# An antibody Fv against the sheet face of a ThiS family protein

The binder covers a stretch of β-sheet on a ThiS family protein from Bacillota, where exposed aromatic and aliphatic side chains lie between polar loops.

Target sequence: MAKVTVKLFGVMRLDSKISGAQIEIERISDIFNVLNENIKSEAPQEKLLSFNDAVVFVNGERCKKKSFKPSNGDEIWLMSPSSGG

Starting Fv: VH: DVQLQESGPSLVKPSQTLSLTCSVTGDSIDNDIWSWIRKFPGNRLEYMGYVLIDGESGYNPSLKSRISITRDTSKNQYYLDLNSVTTEDTATYYCANFALYYWGQGTLVTVSA VL: DIVLTQSPATLSVTPGNSVSLSCRASQSIHYLLHWYQQKSHESPRLLIKYATERMSGIPSRFSGSGSGTDFTLSINSVETEDFGMYFCQQPKGFLRTFGGGTKLEIK

Folding the sequences together gives this model.
């Protein structure tokens, strides 16, 4: 388990109503489970988060593996790709 | 297999705008954050700024009144514009991804009358 | 506003000897420090990421150590191709910063 800081940006932040959180996880995919439980509880009308819909960065490095195990103190950014319109 | 290539003029006159292009191959620019860095003749490196995957940019405070970094996803390119240049802007300019793992070859830009 | 201070500014070394290069951060950056080599007329090359992780293809004579504010790049048995500039760089947050560099030159 690692204590990490998660930050959401752009559409991901606006749709989830979450700008950031400090959470304890084992792997990147756990972020979505933790945040989605918060969304279900605090903002049940909002869309749930998906790894496949996000571009994930760990300390500024693109992370393509949802199984990646972060370290304590890592900063993880969840971004949406820019799309036309 | 990501490759970056800088292009643009090698000579720019003082007070003009320095404009450079970075062409990215081997990945979509929608999949990373992209950077401009420069190296001055005295071997000092300066991180200039970045453009996010949503098109927002952030800049080194020392440059923020003069700098613009933009992108064009249809061409898989991103750009540097540096306004009102002086001879102190003479440097080798690099494009790179945000993690600074992939670098272009660099292009020397000389600012002189 | 994270400042990286590299020392010494210049290291003169006879090939075969070992050297250590220092990078100090103005505040704790945990393990978030990268080391680059730049030879004349080349782009910077990433040697060590995250303080200790040697990149693929980098000779084992290069190693990184440290955490927090004090970091060291060690080169065991310097070879003639190792001469050039060495930079530390911090990737914390959005604004990347570089140290002032250490020039490694032949004695």
């Amino acid at each position: 388990m690692a204590k990490v800081t998660v930050k959401l940006f752009g559409v991901m932040r606006l749709d989830s109503k979450i700008s950031g959180a400090q959470i304890e996880i084992e792997r990147i995919s756990d972020i979505f489970n933790v945040l989605n439980e918060n969304i279900k509880s605090e903002a049940p009308q909002e869309k749930l988060l998906s790894f496949n819909d996000a571009v994930v960065f760990v300390n500024g490095e693109r992370c393509k593996k949802k199984s990646f195990k972060p370290s304590n103190g890592d900063e993880i950014w969840l971004m949406s790709p820019s799309s036309g319109g | 297999d990501v490759q970056l290539q800088e292009s643009g003029p090698s000579l720019v006159k003082p007070s003009q705008t320095l404009s450079l292009t970075c062409s990215v191959t081997g990945d979509s620019i929608d999949n990373d954050i992209w950077s401009w860095i420069r190296k001055f003749p005295g071997n000092r490196l300066e991180y200039m700024g970045y453009v996010l995957i949503d098109g927002e940019s952030g800049y080194n405070p020392s440059l923020k009144s003069r700098i613009s970094i933009t992108r064009d996803t249809s061409k898989n390119q991103y750009y540097l514009d540096l306004n009102s240049v002086t001879t102190e802007d003479t440097a080798t300019y690099y494009c790179a991804n945000f993690a600074l793992y992939y670098w272009g070859q660099g292009t020397l830009v000389t600012v002189s009358a | 506003d994270i400042v990286l201070t590299q020392s010494p500014a210049t290291l003169s070394v006879t090939p075969g000897n070992s050297v250590s290069l220092s990078c100090r951060a103005s505040q704790s950056i945990h393990y978030l420090l990268h080391w680059y080599q730049q030879k004349s007329h080349e782009s910077p090359r990433l040697l060590i990421k995250y303080a200790t992780e040697r990149m693929s293809g980098i000779p084992s004579r290069f190693s990184g150590s440290g955490s927090g504010t004090d970091f060291t790049l060690s080169i065991n048995s310097v070879e003639t191709e190792d001469f050039g500039m060495y930079f530390c760089q911090q990737p914390k947050g959005f604004l990347r910063t570089f140290g002032g560099g250490t020039k490694l030159e032949i004695k």

Numbering is sequential along each chain, and residues not marked heavy-chain or light-chain belong to the target. Initially, heavy-chain Ile33 and Ile53 together cover Val55, Phe57, Trp77 and Met79, while both chains meet the loop from Asn59 to Arg62. Every structure here is modelled, and every effect on binding comes from calculation rather than experiment.

## Trp77 and the Glu61 loop

The first candidate combines heavy-chain p.Phe98Trp with light-chain p.Pro91Ile + p.Phe94Tyr. Heavy-chain Phe98 rests on Gly60 and Trp77, light-chain Pro91 grazes Asn59, and light-chain Phe94 lies against Phe9 and Trp77. The combination is predicted to weaken binding. The replacements keep those partners and the tyrosine adds Lys7. Heavy-chain Ala99 leaves Glu61, but the contacts offer no clear explanation.

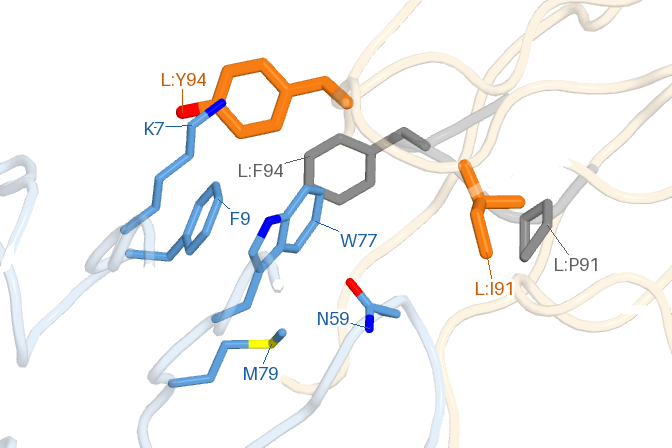
Light-chain p.Pro91Ile + p.Phe94Tyr, with old side chains in gray, new ones in orange, and target Lys7, Phe9, Asn59, Trp77 and Met79 in blue. Only one of the repeated predictions is pictured each time, with dashes for its possible hydrogen bonds; some don't hold up in repeat predictions, and the text doesn't count them.

Heavy-chain p.Tyr101Trp replaces a ring that both leans on Glu61 and hydrogen-bonds to it. The predicted effect is negative. Tryptophan stays in contact without the hydrogen bond, and its bulkier ring may fit poorly beside this loop.

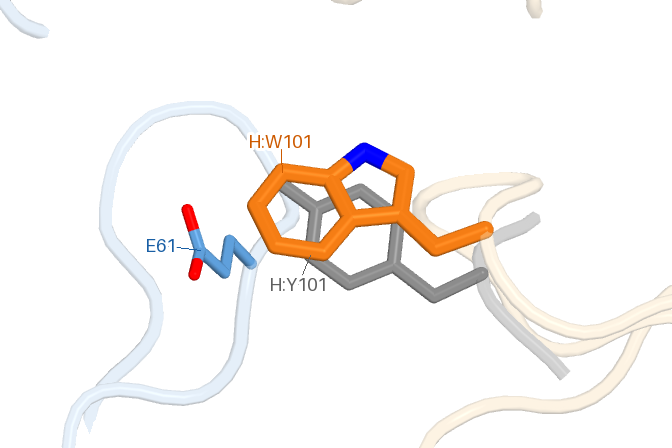
Heavy-chain p.Tyr101Trp beside target Glu61.

Heavy-chain p.Leu52Ile + p.Tyr101Asp comes with light-chain p.Lys49Arg. The leucine skims Met79, the tyrosine hydrogen-bonds to Glu61, and the lysine forms a salt bridge with that same glutamate. Binding is predicted to weaken greatly. No reliable bound arrangement emerges, so new contacts cannot be assigned, though repulsion between the aspartate and Glu61 is a plausible contributor.

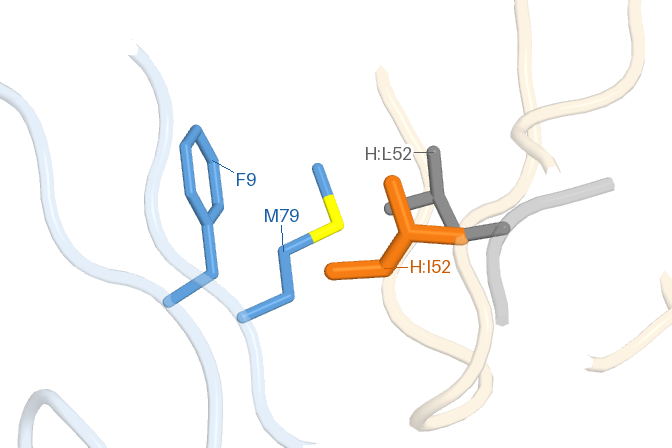
Heavy-chain p.Leu52Ile with target Phe9 and Met79.

In heavy-chain p.Asp32Ser + p.Tyr101Arg, the same tyrosine changes alongside an aspartate that brushes Phe57. This pair has a negative predicted effect. Neither new residue holds a steady contact, and light-chain Tyr31 loses its hydrogen bond to Asn59. An opposite charge near Glu61 evidently does not guarantee a salt bridge.

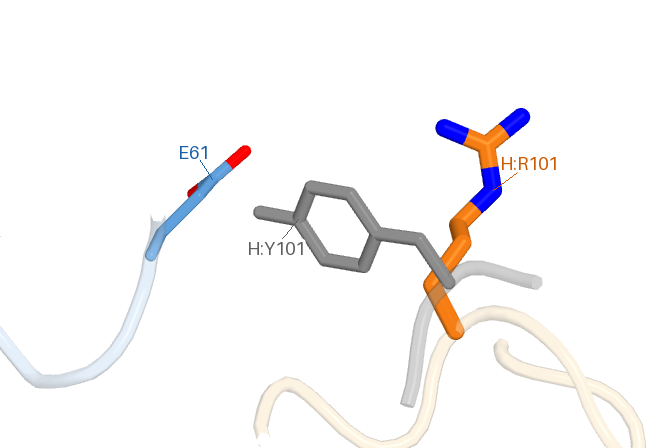
Heavy-chain p.Tyr101Arg with target Glu61.

## The loops flanking the sheet

Light-chain p.His30Tyr alters a CDR-L1 residue with no stable partner on the target. It is predicted to strengthen binding and replaces the starting design as the baseline. The tyrosine lies against Asn72 and Gly73, probably because a broad ring suits the exposed backbone around a glycine. Heavy-chain Tyr50 and Leu52 also settle onto Trp77, although the salt bridge from light-chain Lys49 to Glu61 is among the contacts lost.

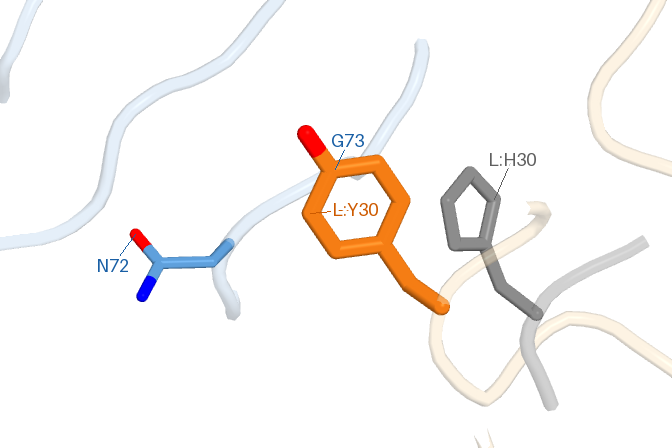
Light-chain p.His30Tyr with target Asn72 and Gly73.

Heavy-chain p.Asn31Asp + p.Phe98His changes an asparagine with a backbone hydrogen bond to Arg62, and the phenylalanine on Gly60 and Trp77. The predicted effect is positive, and both mutations join the baseline. The backbone bond persists, histidine keeps the Trp77 contact, and light-chain Arg96 gains a hydrogen bond to the Asn59 backbone. Aspartate may complement the charge of Arg62, or histidine may suit the polar edge of the sheet; their contributions cannot be separated.

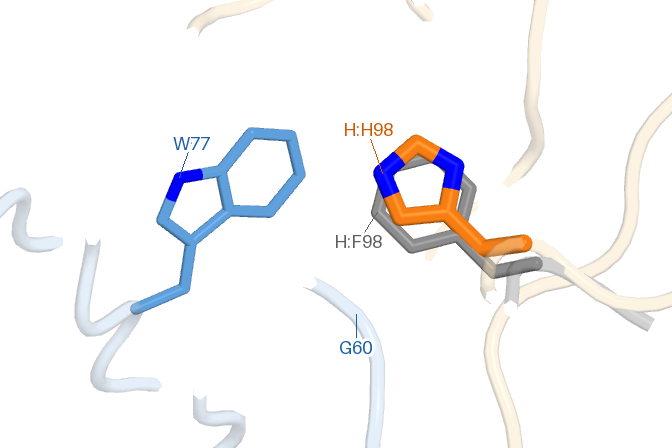
Heavy-chain p.Phe98His with target Gly60 and Trp77.

The next candidate joins heavy-chain p.Tyr50Asp to light-chain p.Tyr31Ile + p.Gly93Ala. Heavy-chain Tyr50 touches Trp77, light-chain Tyr31 touches Ser71 and hydrogen-bonds to Asp74, and light-chain Gly93 makes a backbone hydrogen bond to Glu75. These mutations are predicted to weaken binding sharply. All three positions lose steady contact, suggesting that the cost may be shared between aromatic packing and polar bonds.

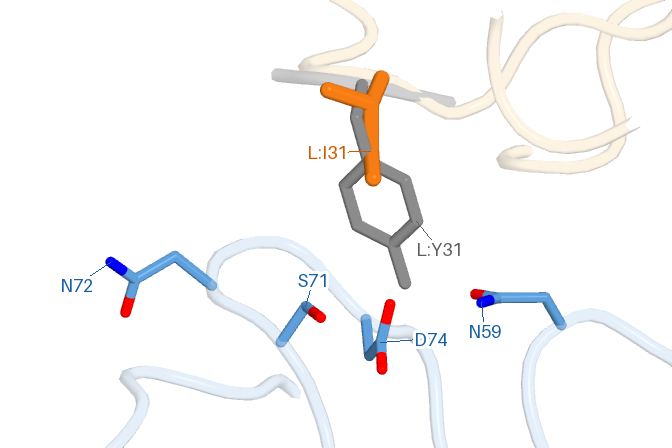
Light-chain p.Tyr31Ile with target Asn59, Ser71, Asn72 and Asp74.

Heavy-chain p.Asp30Thr replaces an aspartate that sits against Ser82 and hydrogen-bonds to it. Predicted binding is essentially unchanged, and the baseline stands. Threonine keeps the contact without the bond, which therefore seems to contribute little.

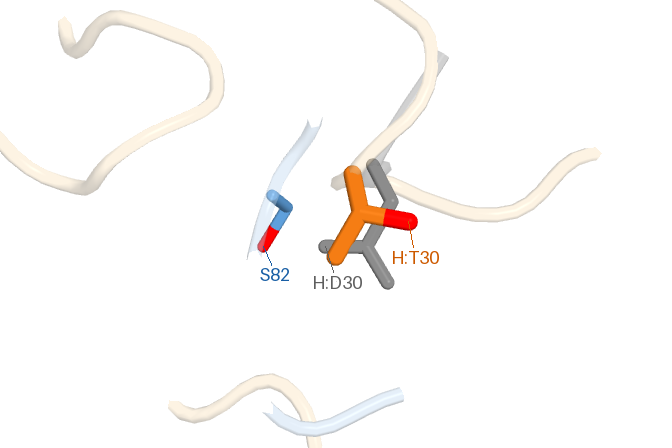
Heavy-chain p.Asp30Thr beside target Ser82.

## The hydrophobic centre and its rim

Heavy-chain p.Tyr50Gln + p.Leu52Val is paired with light-chain p.Arg96Thr. The tyrosine meets Trp77, the leucine now spans Phe9, Trp77 and Met79, and the arginine bonds to the Asn59 backbone. The predicted effect is strongly negative. Glutamine and threonine make no lasting contact, and valine reaches only Met79. The smaller side chains probably leave the aromatic patch less covered and the backbone without its partner.

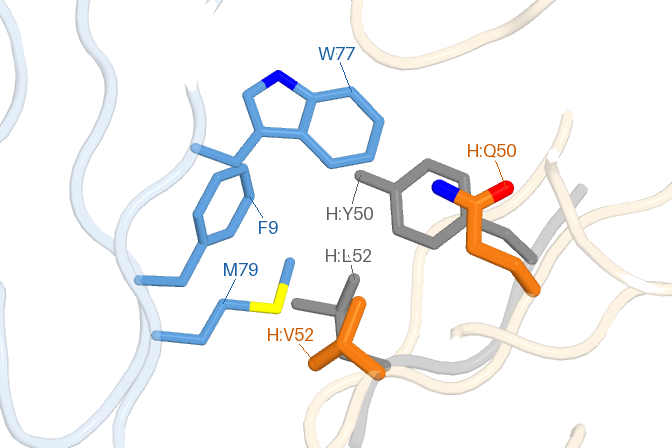
Heavy-chain p.Tyr50Gln + p.Leu52Val with target Phe9, Trp77 and Met79.

Heavy-chain p.Ala99His enlarges a residue that only grazes Gly60 and Glu61. Binding is predicted to weaken. Histidine presses against both, but heavy-chain Tyr101 loses all contact with Glu61, so the added ring may be crowding out its neighbour.

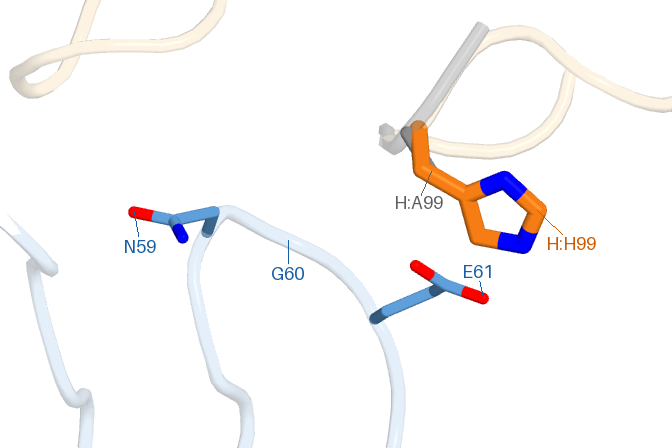
Heavy-chain p.Ala99His with target Asn59, Gly60 and Glu61.

Heavy-chain p.Ile33Leu + light-chain p.Tyr30Asn changes the isoleucine on Phe57 and Trp77 and the tyrosine on Asn72 and Gly73. Here the predicted effect is negative. Leucine adds Met79 and asparagine hydrogen-bonds to the Asn72 backbone, while heavy-chain Tyr50 and Leu52 slip off Trp77. Lost packing, there or at Gly73, may outweigh the gains.

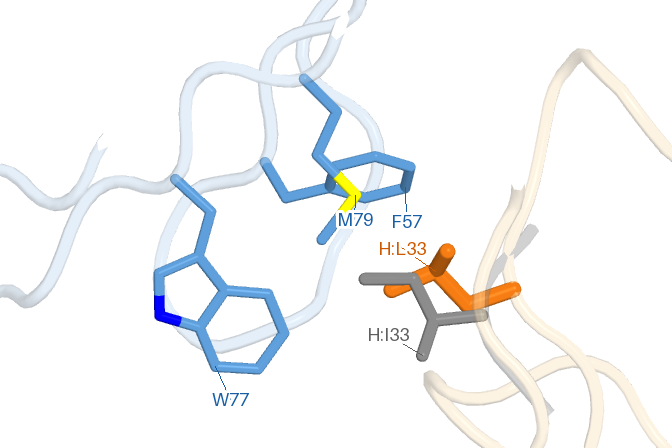
Heavy-chain p.Ile33Leu with target Phe57, Trp77 and Met79.

Heavy-chain p.Tyr50Arg + light-chain p.Arg96Glu revisits the tyrosine on Trp77 and the arginine bonded to the Asn59 backbone. The pair is predicted to weaken binding severely. The new arginine still touches Trp77, but the glutamate finds no steady partner, and heavy-chain bonds to Arg62 and Ser82 disappear. Glutamate cannot replace arginine as a hydrogen-bond donor, and burying a charge beside Trp77 may also be costly.

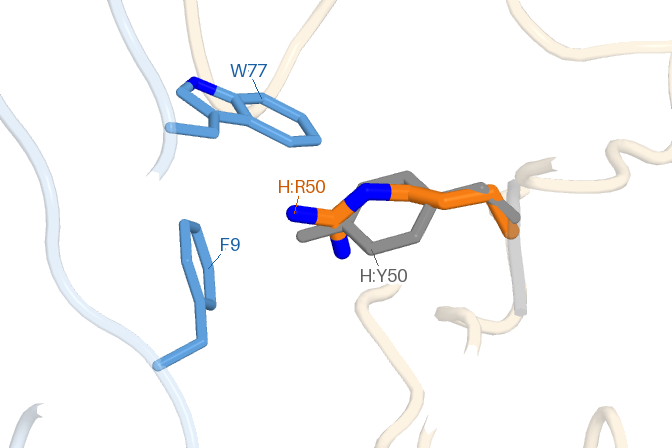
Heavy-chain p.Tyr50Arg with target Phe9 and Trp77.

## The edges at Lys7, Asp74 and Glu61

Heavy-chain p.Asp30Thr returns, now with light-chain p.Tyr31Arg + p.Phe94Glu. The aspartate bonds to Ser82, the tyrosine engages Ser71 and Asp74, and the phenylalanine by now only brushes Lys7, Glu75 and Trp77. This candidate is predicted to strengthen binding, and all three mutations enter the baseline. Arginine forms a salt bridge with Asp74 while still touching Ser71, glutamate forms one with Lys7 while resting on Trp77, and threonine stays against Ser82. Because the threonine is neutral alone, the charge pairs are the likelier cause.

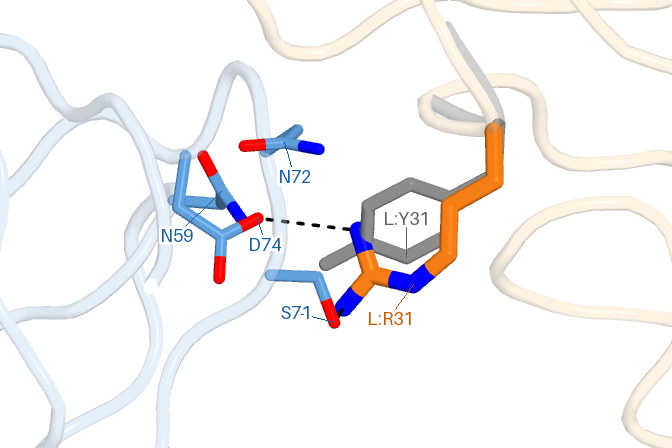
Light-chain p.Tyr31Arg with target Asn59, Ser71, Asn72 and Asp74.

Heavy-chain p.Asp32Ser + p.Tyr101Leu accompanies light-chain p.Arg31Tyr. The aspartate lightly touches Phe57 and Gly60, the tyrosine bonds to Glu61, and the arginine pairs with Asp74. The predicted effect is negative. Serine grazes Phe57, leucine rests on Glu61, and heavy-chain Asp31 loses its backbone bond to Arg62. The restored light-chain tyrosine offers Asp74 a hydrogen bond in place of a salt bridge, a possible cause that this candidate does not isolate.

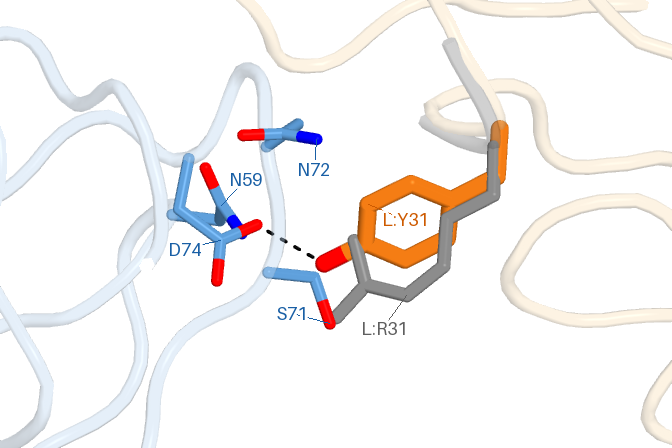
Light-chain p.Arg31Tyr with target Asn59, Ser71, Asn72 and Asp74.

Heavy-chain p.Tyr101Ile changes only the tyrosine that touches and bonds to Glu61. Its predicted effect is about neutral, so the baseline keeps tyrosine. Isoleucine contacts Glu61 without a hydrogen bond. That bond thus appears dispensable, and the tryptophan result more likely reflects size or shape.

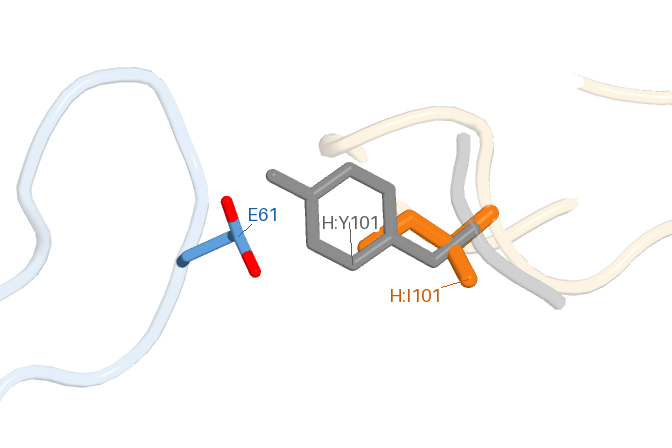
Heavy-chain p.Tyr101Ile beside target Glu61.

## The whole interface

The best design carries heavy-chain p.Asp30Thr + p.Asn31Asp + p.Phe98His and light-chain p.His30Tyr + p.Tyr31Arg + p.Phe94Glu. Together these are predicted to strengthen binding greatly over the start, with a confidently modelled interface.

Final Fv: VH: DVQLQESGPSLVKPSQTLSLTCSVTGDSITDDIWSWIRKFPGNRLEYMGYVLIDGESGYNPSLKSRISITRDTSKNQYYLDLNSVTTEDTATYYCANHALYYWGQGTLVTVSA VL: DIVLTQSPATLSVTPGNSVSLSCRASQSIYRLLHWYQQKSHESPRLLIKYATERMSGIPSRFSGSGSGTDFTLSINSVETEDFGMYFCQQPKGELRTFGGGTKLEIK

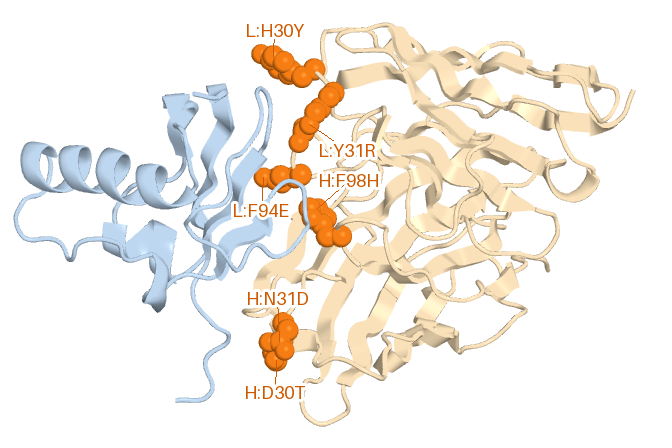
The final complex, with the target in pale blue, the binder in pale orange, and side chains that differ from the start as orange spheres.

The predictions favor hydrophobic cover over Phe9, Phe57, Trp77 and Met79, supplied by heavy-chain Ile33, Tyr50, Leu52 and Ile53, with heavy-chain His98 at the edge of Trp77. The clearest single gain is a tyrosine at light-chain position 30, against Asn72 and Gly73.

Around this centre they favor matched polar partners, although the evidence comes from combined mutations: light-chain Arg31 for Asp74, light-chain Glu94 for Lys7, light-chain Arg96 for the Asn59 backbone, and heavy-chain Asp31 near Arg62. Beside Glu61, heavy-chain position 101 accepts tyrosine or isoleucine, and heavy-chain position 99 seems best kept small.

They disfavor tryptophan at heavy-chain position 101 and combinations that put a charge there. They also disfavor combinations that replace heavy-chain Tyr50 with a nonaromatic polar residue or remove light-chain Arg96.